Biochemist: A phenylalanine on one of the target's helices, surrounded by methionine, leucine and lysine, marks this site. The target is a bacterial 4Fe-4S cluster-binding domain-containing protein, and the design is a 71-residue minibinder.

The target sequence is MNVAATQYSGKYRALEIYVSGCKGPHCPGCHNSEIWDFDCGTKFDEDMAKFILTKIHLFDNMIDRIWVLGGEPLDQDTGDLSCLFEMLIRTGKEIWLFTRYELKDVPEFILAKCSYVKSGRYDETMVEEKEMYGVTLGSSNQTIYKRGYDY

The starting binder is ERRRRLRRRRLRRRLASQAKRFGLSSEDAEIFLRNYSKFYGKNRPVRRKRDPKDVALEAFMANMVERLLER

A model of the two together, with the target as the first chain:
Amino acid sequence: MNVAATQYSGKYRALEIYVSGCKGPHCPGCHNSEIWDFDCGTKFDEDMAKFILTKIHLFDNMIDRIWVLGGEPLDQDTGDLSCLFEMLIRTGKEIWLFTRYELKDVPEFILAKCSYVKSGRYDETMVEEKEMYGVTLGSSNQTIYKRGYDY
Amino acid sequence: ERRRRLRRRRLRRRLASQAKRFGLSSEDAEIFLRNYSKFYGKNRPVRRKRDPKDVALEAFMANMVERLLER
């Protein structure tokens, strides 16, 4: 599993973690097509894990949540993805999974660590801005599930 | 403009205080800077436009970590 970016977002009080790679079929009009390649970015190794944790600690008073997105998180190696989520849950921040898959397709060991799951493909033919749980969705087929309320 | 400058100064002070409180080792500071640089160049994988204030805060943080290494 490779990391394409880590980005602070003041608007959402979030640290965004972009993983590289998406198996397809690719969503028409995808905003992140430049990171569909699994080989782009930097390997999620021990040093990258330390970098992410250090960034979370340095921004602790500025963030309430961690977003796992990118290409497709659920197309990653299961061991690497499990290691990432085990690391993130220990921070005490909300964990949001952004996936093109449906809620039922999220493995239980990941879902158990999520506070929110945003599901659904971006569909450029169904463009509609709507807000759920403080996040703007891009197309009407997308939705957000809150743990303990929606599942 | 004056309000935005004051806001940026306050955020930067919070980051500086957090870095000092965190007690970052030289090894962890070096690891941080090596990986930070991979996300900020013309060959960076994610190139979408970002809020300039967010980018500036990340750059300020990296500069603070670099100064800790020089000590």
């Amino acid at each position: 599993m490779n990391v394409a970016a880590t980005q602070y977002s003041g608007k959402y009080r979030a640290l965004e973690i972009y993983v590289s790679g998406c198996k397809g079929p690719h969503c028409p009009g995808c905003h992140n097509s430049e990171i569909w390649d699994f080989d782009c970015g930097t390997k999620f190794d021990e040093d990258m894990a330390k970098f992410i944790l250090t960034k979370i600690h340095l921004f602790d008073n500025m963030i309430d949540r961690i977003w796992v997105l990118g290409g497709e998180p659920l197309d990653q190696d299961t061991g690497d993805l499990s290691c990432l989520f085990e690391m993130l849950i220990r921070t005490g921040k909300e964990i949001w999974l952004f996936t093109r898959y449906e809620l039922k397709d999220v493995p239980e060991f990941i879902l158990a660590k999520c506070s929110y799951v945003k599901s659904g493909r971006y569909d450029e033919t169904m463009v509609e801005e709507k807000e759920m749980y403080g996040v703007t969705l891009g197309s009407s087929n997308q939705t957000i599930y809150k743990r303990g309320y929606d599942y | 403009e004056r309000r935005r400058r004051l806001r940026r100064r306050r955020l930067r002070r919070r980051l500086a205080s957090q870095a000092k409180r965190f007690g970052l080792s030289s090894e962890d500071a070096e690891i941080f800077l090596r990986n930070y640089s991979k996300f900020y160049g013309k060959n960076r994988p994610v190139r979408r436009k970002r809020d300039p204030k967010d980018v500036a805060l990340e750059a300020f943080m990296a500069n603070m970590v670099e100064r800790l290494l020089e000590r």

Structural biologist: All structures here are computed, and every effect comes from a model's assessment of the interface, with nothing measured. Each design makes substitutions in the binder and is compared with the baseline, the best design so far.

Biochemist: Take N35L, R50N and E58F. N35 touches target M48 and F51, R50 and E58 hydrogen-bond to target Y8's backbone, and E58 pairs with target K55. Where does this design land?

Structural biologist: Far below the baseline, with no reliable pose predicted. Phenylalanine cannot replace E58's salt bridge, which may contribute.

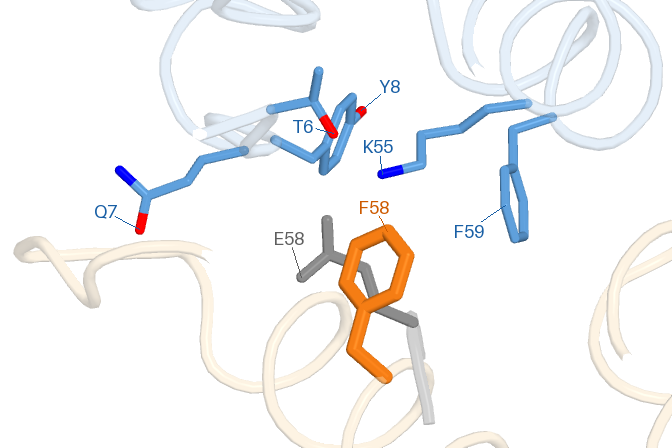
E58F near target Y8 and K55, with the old side chain gray, the new one orange and target residues blue. The close-ups each come from a single predicted structure, whose polar contacts are dashed; the text goes by what most predictions agree on, which may be fewer bonds.

Biochemist: F32 lies against target F51, T54, K55 and L58, P45 against target A4, and R47 grazes target E34. Do F32V, P45Y and R47H weaken the hold?

Structural biologist: Yes, the predicted hold is much weaker and the pose uncertain. Valine may be too small to cover F32's patch.

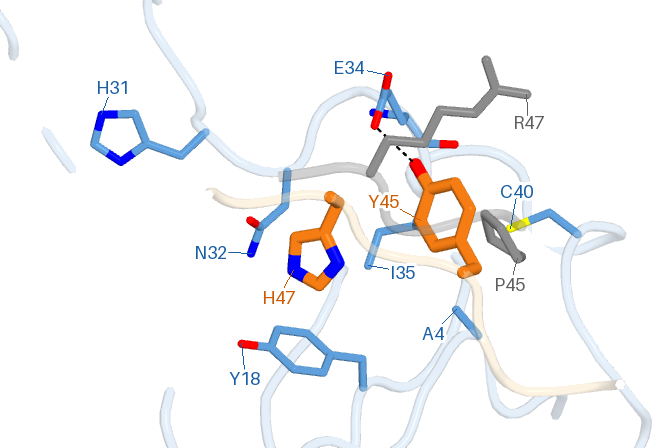
P45Y and R47H near target A4, E34 and I35.

Biochemist: Consider K38E, R48E and M61Q. K38 touches target T42, R48 hydrogen-bonds to target Y18 and N32, and M61 rests on target K55, L58 and F59. What is expected?

Structural biologist: Binding is likely much impaired, with no dependable pose. Reversing two charges and putting an amide on a greasy patch could each hurt.

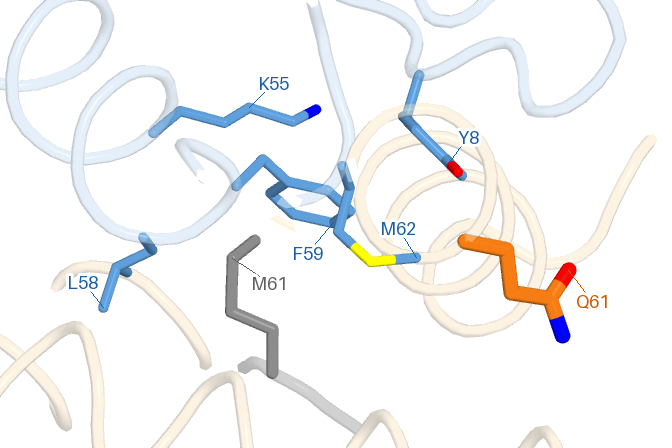
M61Q near target K55, L58 and F59, with the variant laid onto the earlier pose.

Biochemist: A19 brushes target L58, P45 meets target A4, and E58 engages target Y8 and K55. Where do A19V, P45A and E58Y put the design?

Structural biologist: Far beneath the baseline, and the model cannot place it confidently. Again a ring replaces the acid facing target K55, a possible cause.

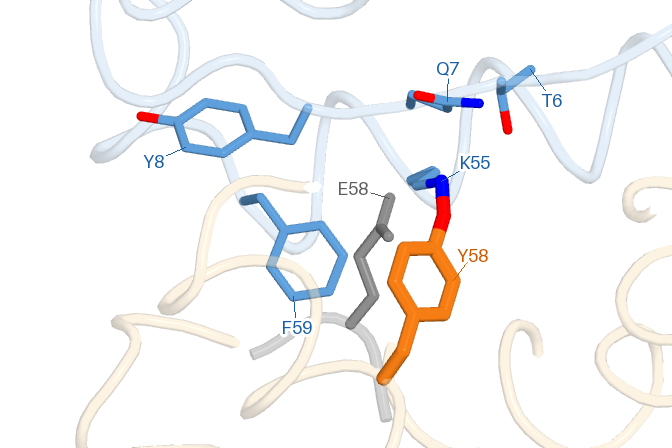
E58Y near target Y8, K55 and F59.

Biochemist: Do P45I, V46D and E58Q loosen the grip? V46 sits on target A4, A5 and I35, while P45 and E58 have the same partners.

Structural biologist: Yes, sharply in the prediction, leaving no trustworthy pose. Aspartate brings charge to a nonpolar patch, and glutamine keeps E58's shape without its charge; either might be costly.

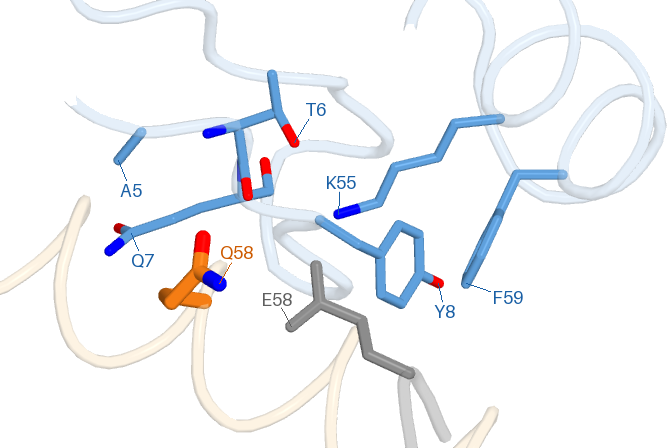
E58Q near target Y8 and K55, with the variant laid onto the earlier pose.

Biochemist: What is the forecast for L11A, R48K and R50G? L11 touches target M62, R48 bonds to target Y18 and N32, and R50 meets target Q7 and Y8.

Structural biologist: Probably far poorer binding, with the pose unresolved. Each side chain shortens, so lost reach is a plausible explanation.

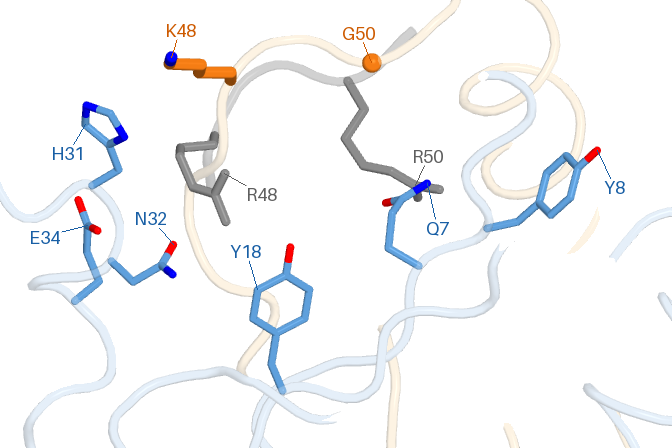
R48K and R50G near target Q7, Y8, Y18 and N32.

Biochemist: K38 contacts target T42, and V46 target A4, A5 and I35. D54 touches target Y8 and S9 and hydrogen-bonds to G10's backbone. How do K38N, V46Q and D54Q compare?

Structural biologist: They are predicted far below the baseline, without a convincing pose. Position 46 turns polar again, and a longer, neutral residue at 54 may miss the backbone bond.

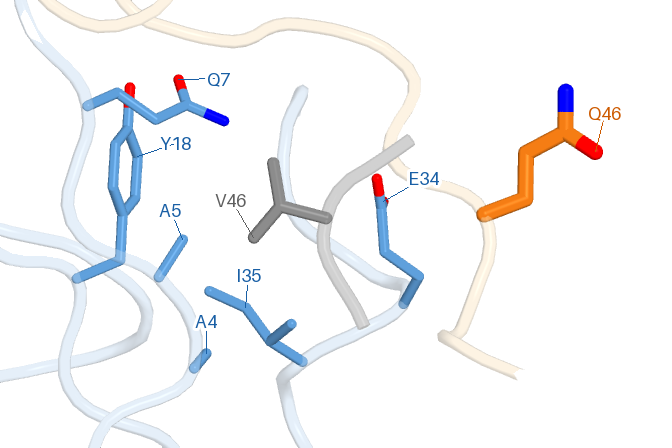
V46Q near target A4, A5 and I35, with the variant laid onto the earlier pose.

Biochemist: N35 and F39 share target M48 and F51. F39 also covers target V3, A4 and A5, beside V46's patch. Do N35Y, F39L and V46I reduce the hold?

Structural biologist: No, the modelled hold is firmer, and this becomes the baseline. Y35 keeps target M48 and F51, adds T42 and D47, and hydrogen-bonds to D45. L39 retains only target M48 and F51, I46 meets target A5, Y18 and I35, and binder Y40 gains bonds to target T6 and K55. Tyrosine's broad ring and polar tip plausibly suit this mixed surface, though the three substitutions share the credit.

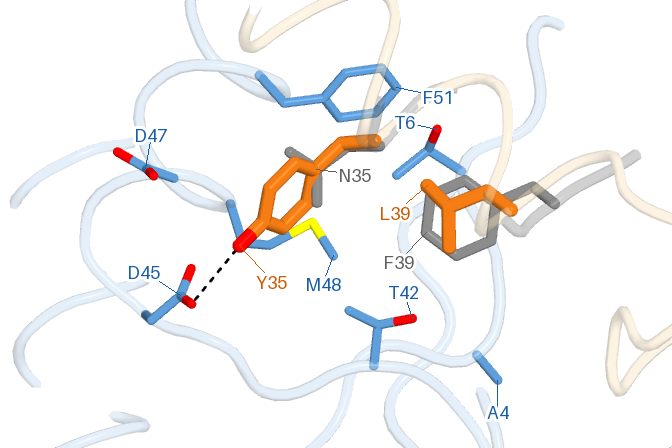
F39L and N35Y near target T42, D45, M48 and F51.

Biochemist: A19 skims target L58, Y36 skims target F51, and K49 has no lasting partner. What should A19F, Y36L and K49R do?

Structural biologist: Binding is expected to suffer badly, and no reliable pose emerges. The slight original contacts don't explain that, though phenylalanine might crowd alanine's space.

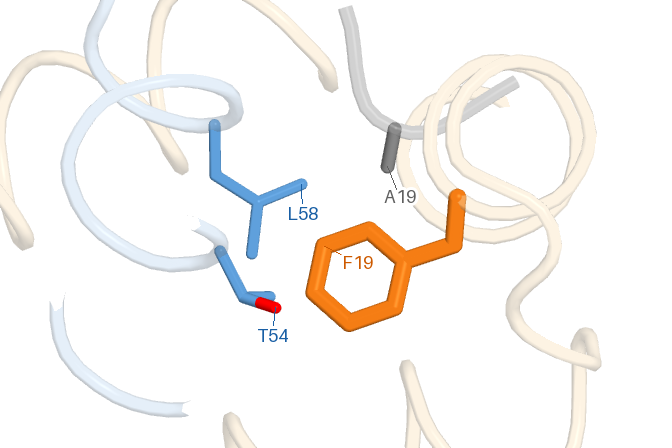
A19F near target T54 and L58, with the variant laid onto the earlier pose.

Biochemist: E27 grazes target K50, R34 forms a salt bridge with target D47, and R50 meets target Q7 and Y8. Where do E27D, R34K and R50K land?

Structural biologist: Far under the baseline, with the predicted pose in doubt. Every charge is preserved, so length or arginine's hydrogen-bonding geometry may matter.

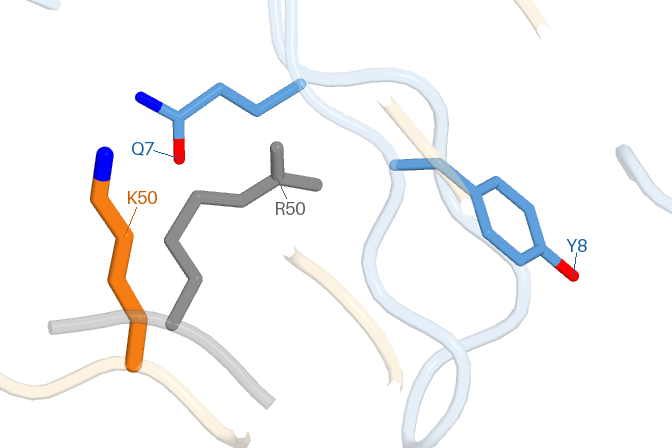
R50K near target Q7 and Y8.

Biochemist: L11 touches target M62, I31 target D47 and K50, and P45 now target A4 and C40. Is the hold weaker with L11M, I31A and P45T?

Structural biologist: Yes, it is predicted to weaken. M11 keeps its partner, but A31 loses steady contact and T45 only brushes target A4, E34 and I35. Thinner packing is the likely cost.

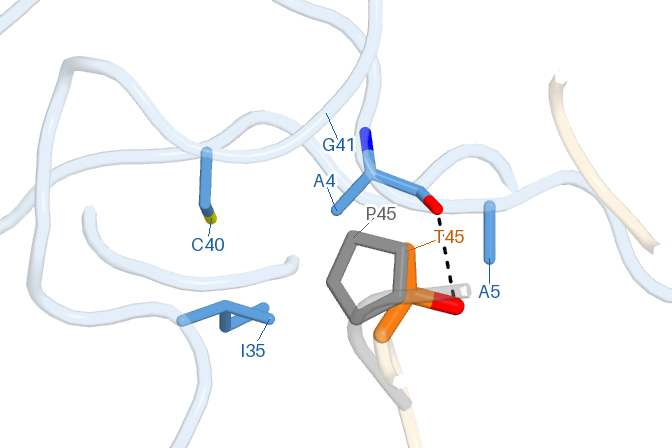
P45T near target A4, I35 and C40.

Biochemist: L15 rests on target F59 and M62. Q18 touches target L58 and bonds to H57's backbone, and P45 meets target A4 and C40. What is the outlook for L15I, Q18N and P45L?

Structural biologist: Binding is likely improved, and all three enter the baseline. I15 keeps the same partners, N18 hydrogen-bonds to target N61 and L58's backbone, and L45 adds target I35. Binder R21 also pairs with target D60. The shorter amide and extra nonpolar packing may both help, but neither is isolated.

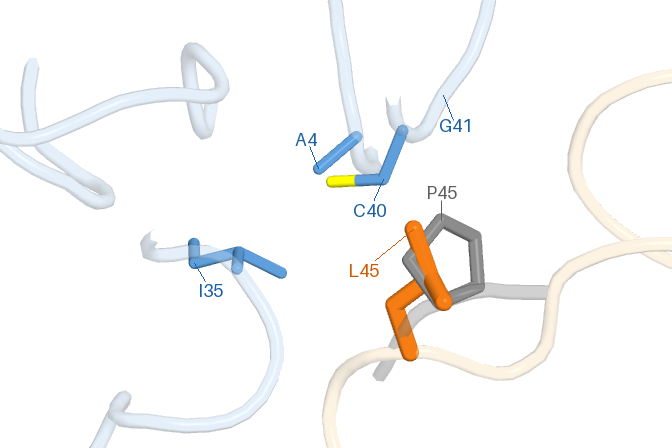
P45L near target A4, I35 and C40.

Biochemist: F32 covers target F51, T54 and K55, Y36 touches target F51, and M61 spans target K55, L58 and F59. Where do F32V, Y36L and M61L fall?

Structural biologist: Far short of the baseline, by prediction. L36 keeps target F51, but V32 loses target K55 and L61 retains only target F59. The shorter side chains seem unable to span this helix face.

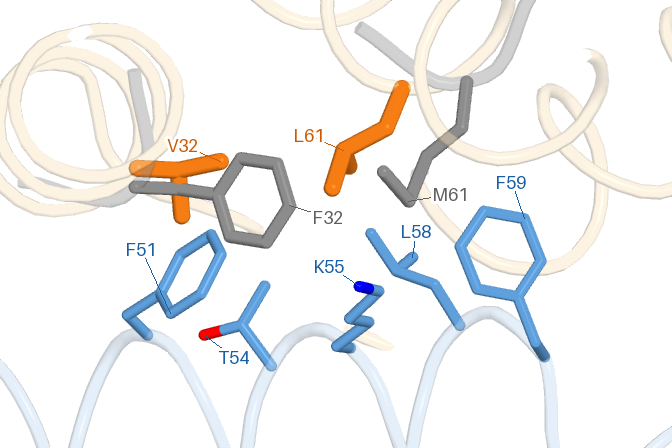
F32V and M61L near target F51, K55 and F59.

Biochemist: R14 touches target N61 and M62, near the like-charged R13. F22 meets target H57 and D60, and R50 target Q7 and Y8. Do R14A, F22L and R50G reduce the hold?

Structural biologist: Yes, greatly, in the model. A14 and G50 lose steady contact, L22 only grazes target H57 and L58, and binder L11 and I15 leave their partners. Lost packing apparently outweighs any relief from repulsion.

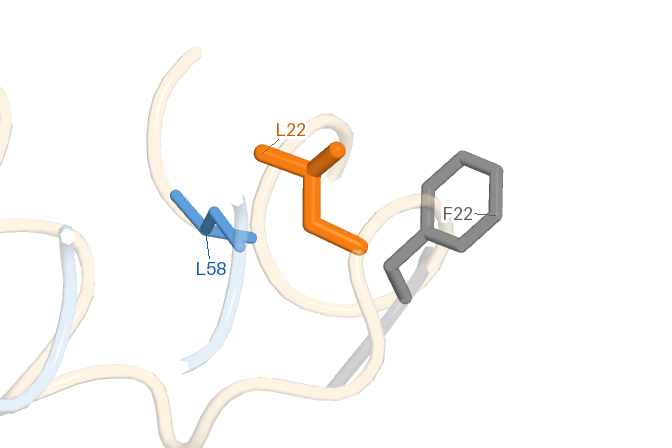
F22L near target L58, with the old binder laid onto the new pose.

Biochemist: I15 sits on target F59 and M62, Y36 on target F51, and K42 has no regular contact. What is expected of I15L, Y36L and K42I?

Structural biologist: Likely comparable binding, so the baseline stays. L15 adds target L58, L36 keeps target F51, and I42 reaches target A4 and C40, while binder L45 loses target A4 and I35. Gains and losses may cancel. Y36L looks tolerable here, shifting suspicion to its companions in the earlier designs.

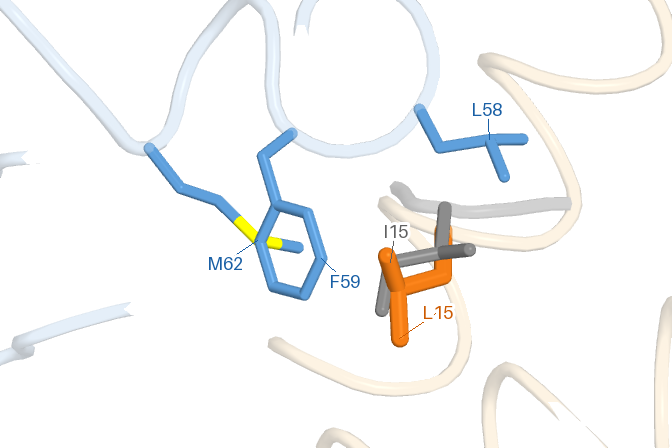
I15L near target L58, F59 and M62.

Biochemist: D28 brushes target K50, I46 lies on target Y18 and I35, and E58 engages target Y8 and K55. Where do D28P, I46Q and E58Q rank?

Structural biologist: Far below the baseline, with no credible pose predicted. Proline may disturb the second helix, and both glutamines appeared in earlier designs that fell steeply.

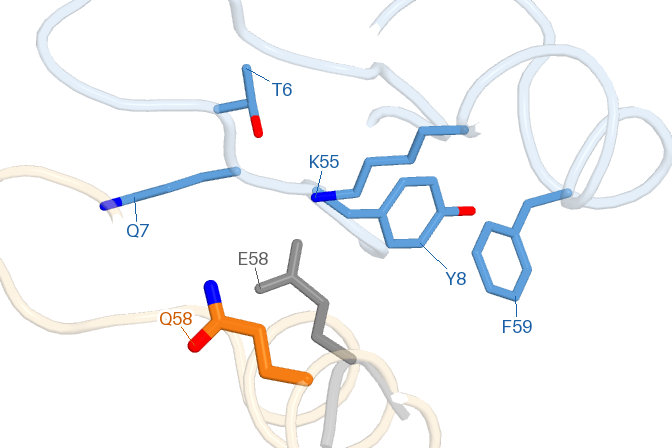
E58Q near target Y8, K55 and F59.

Biochemist: N18 bonds to target L58 and N61, F22 touches target H57 and D60, and K38 skims target T42. Do N18Q, F22Y and K38Q loosen the hold?

Structural biologist: Yes, a looser hold is predicted. Q18 returns to target H57's backbone, Y22 trades target D60 for T54, and Q38 still skims target T42. Binder R21 loses its salt bridge, suggesting that the polar network around target D60 and N61 is useful.

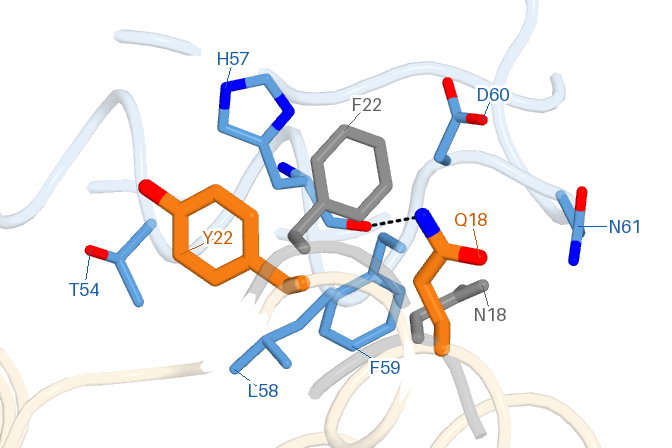
N18Q and F22Y near target H57, L58, D60 and N61.

Biochemist: F32 and M61 flank target K55, touching target F51 and F59 respectively, while D54 bonds to target G10. What is the forecast for F32E, D54V and M61I?

Structural biologist: Binding is likely severely impaired, and the pose is unreliable. An acid beside target F51, a lost hydrogen bond and shorter reach at 61 are all plausible causes.

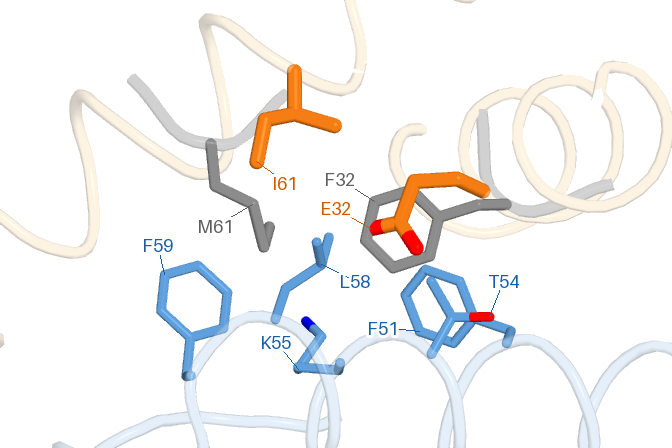
F32E and M61I near target F51, K55 and F59.

Biochemist: F22 meets target H57 and D60, F32 covers target F51, T54 and K55, and L57 grazes target Y8, F59 and M62. Where do F22M, F32M and L57G land?

Structural biologist: Far beneath the baseline, in a shifted predicted pose. M32 keeps its partners, M22 moves to target L58, and G57 still skims target Y8 and M62. Losing two rigid rings, or loosening the third helix with glycine, may unsettle the arrangement.

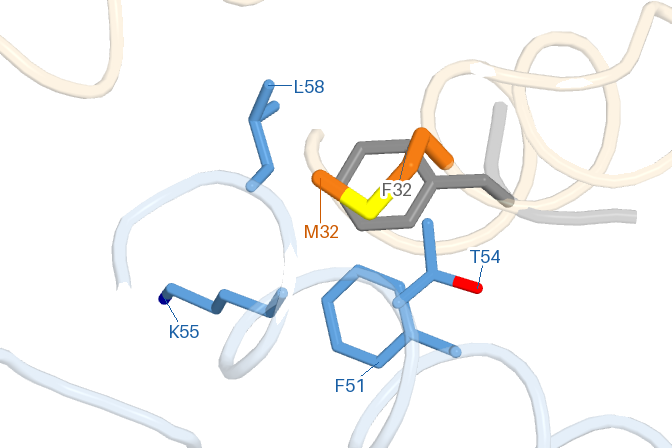
F32M near target F51, T54 and K55.

Biochemist: Which design is best overall?

Structural biologist: The one carrying L15I, Q18N, N35Y, F39L, P45L and V46I, which is predicted to be far better than the start, with a confidently modelled interface.

Its sequence is ERRRRLRRRRLRRRIASNAKRFGLSSEDAEIFLRYYSKLYGKNRLIRRKRDPKDVALEAFMANMVERLLER

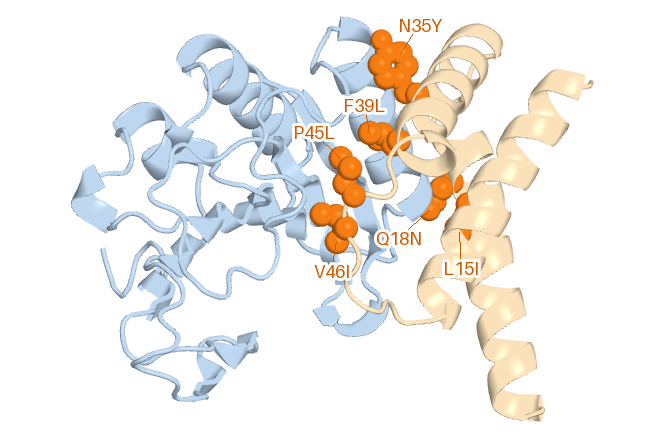
The final complex, with the target pale blue, the binder pale orange and side chains that differ from the start as orange spheres.

Biochemist: What does this target want from a binder?

Structural biologist: The predictions favor broad nonpolar cover of target M48, F51, L58, F59 and M62. The binder supplies it with aromatic F32 and Y35, long M61, and aliphatic L11, I15 and L39, where leucine also seems acceptable at 15. F22 and I31 pack at the edges, and hydrophobic L45 and I46 suit the patch around target I35.

The favored polar partners are binder E58 for target K55, R34 for target D47, R21 for target D60, and N18 for target N61. Binder R50 and D54 bond to the backbone at target Y8 and G10.

The predictions argue against polar residues at binder 46, shrinking 22 or 31, and replacing F32, R50, E58 or M61, even conservatively. Since the substitutions always come in groups, those preferences remain inferences.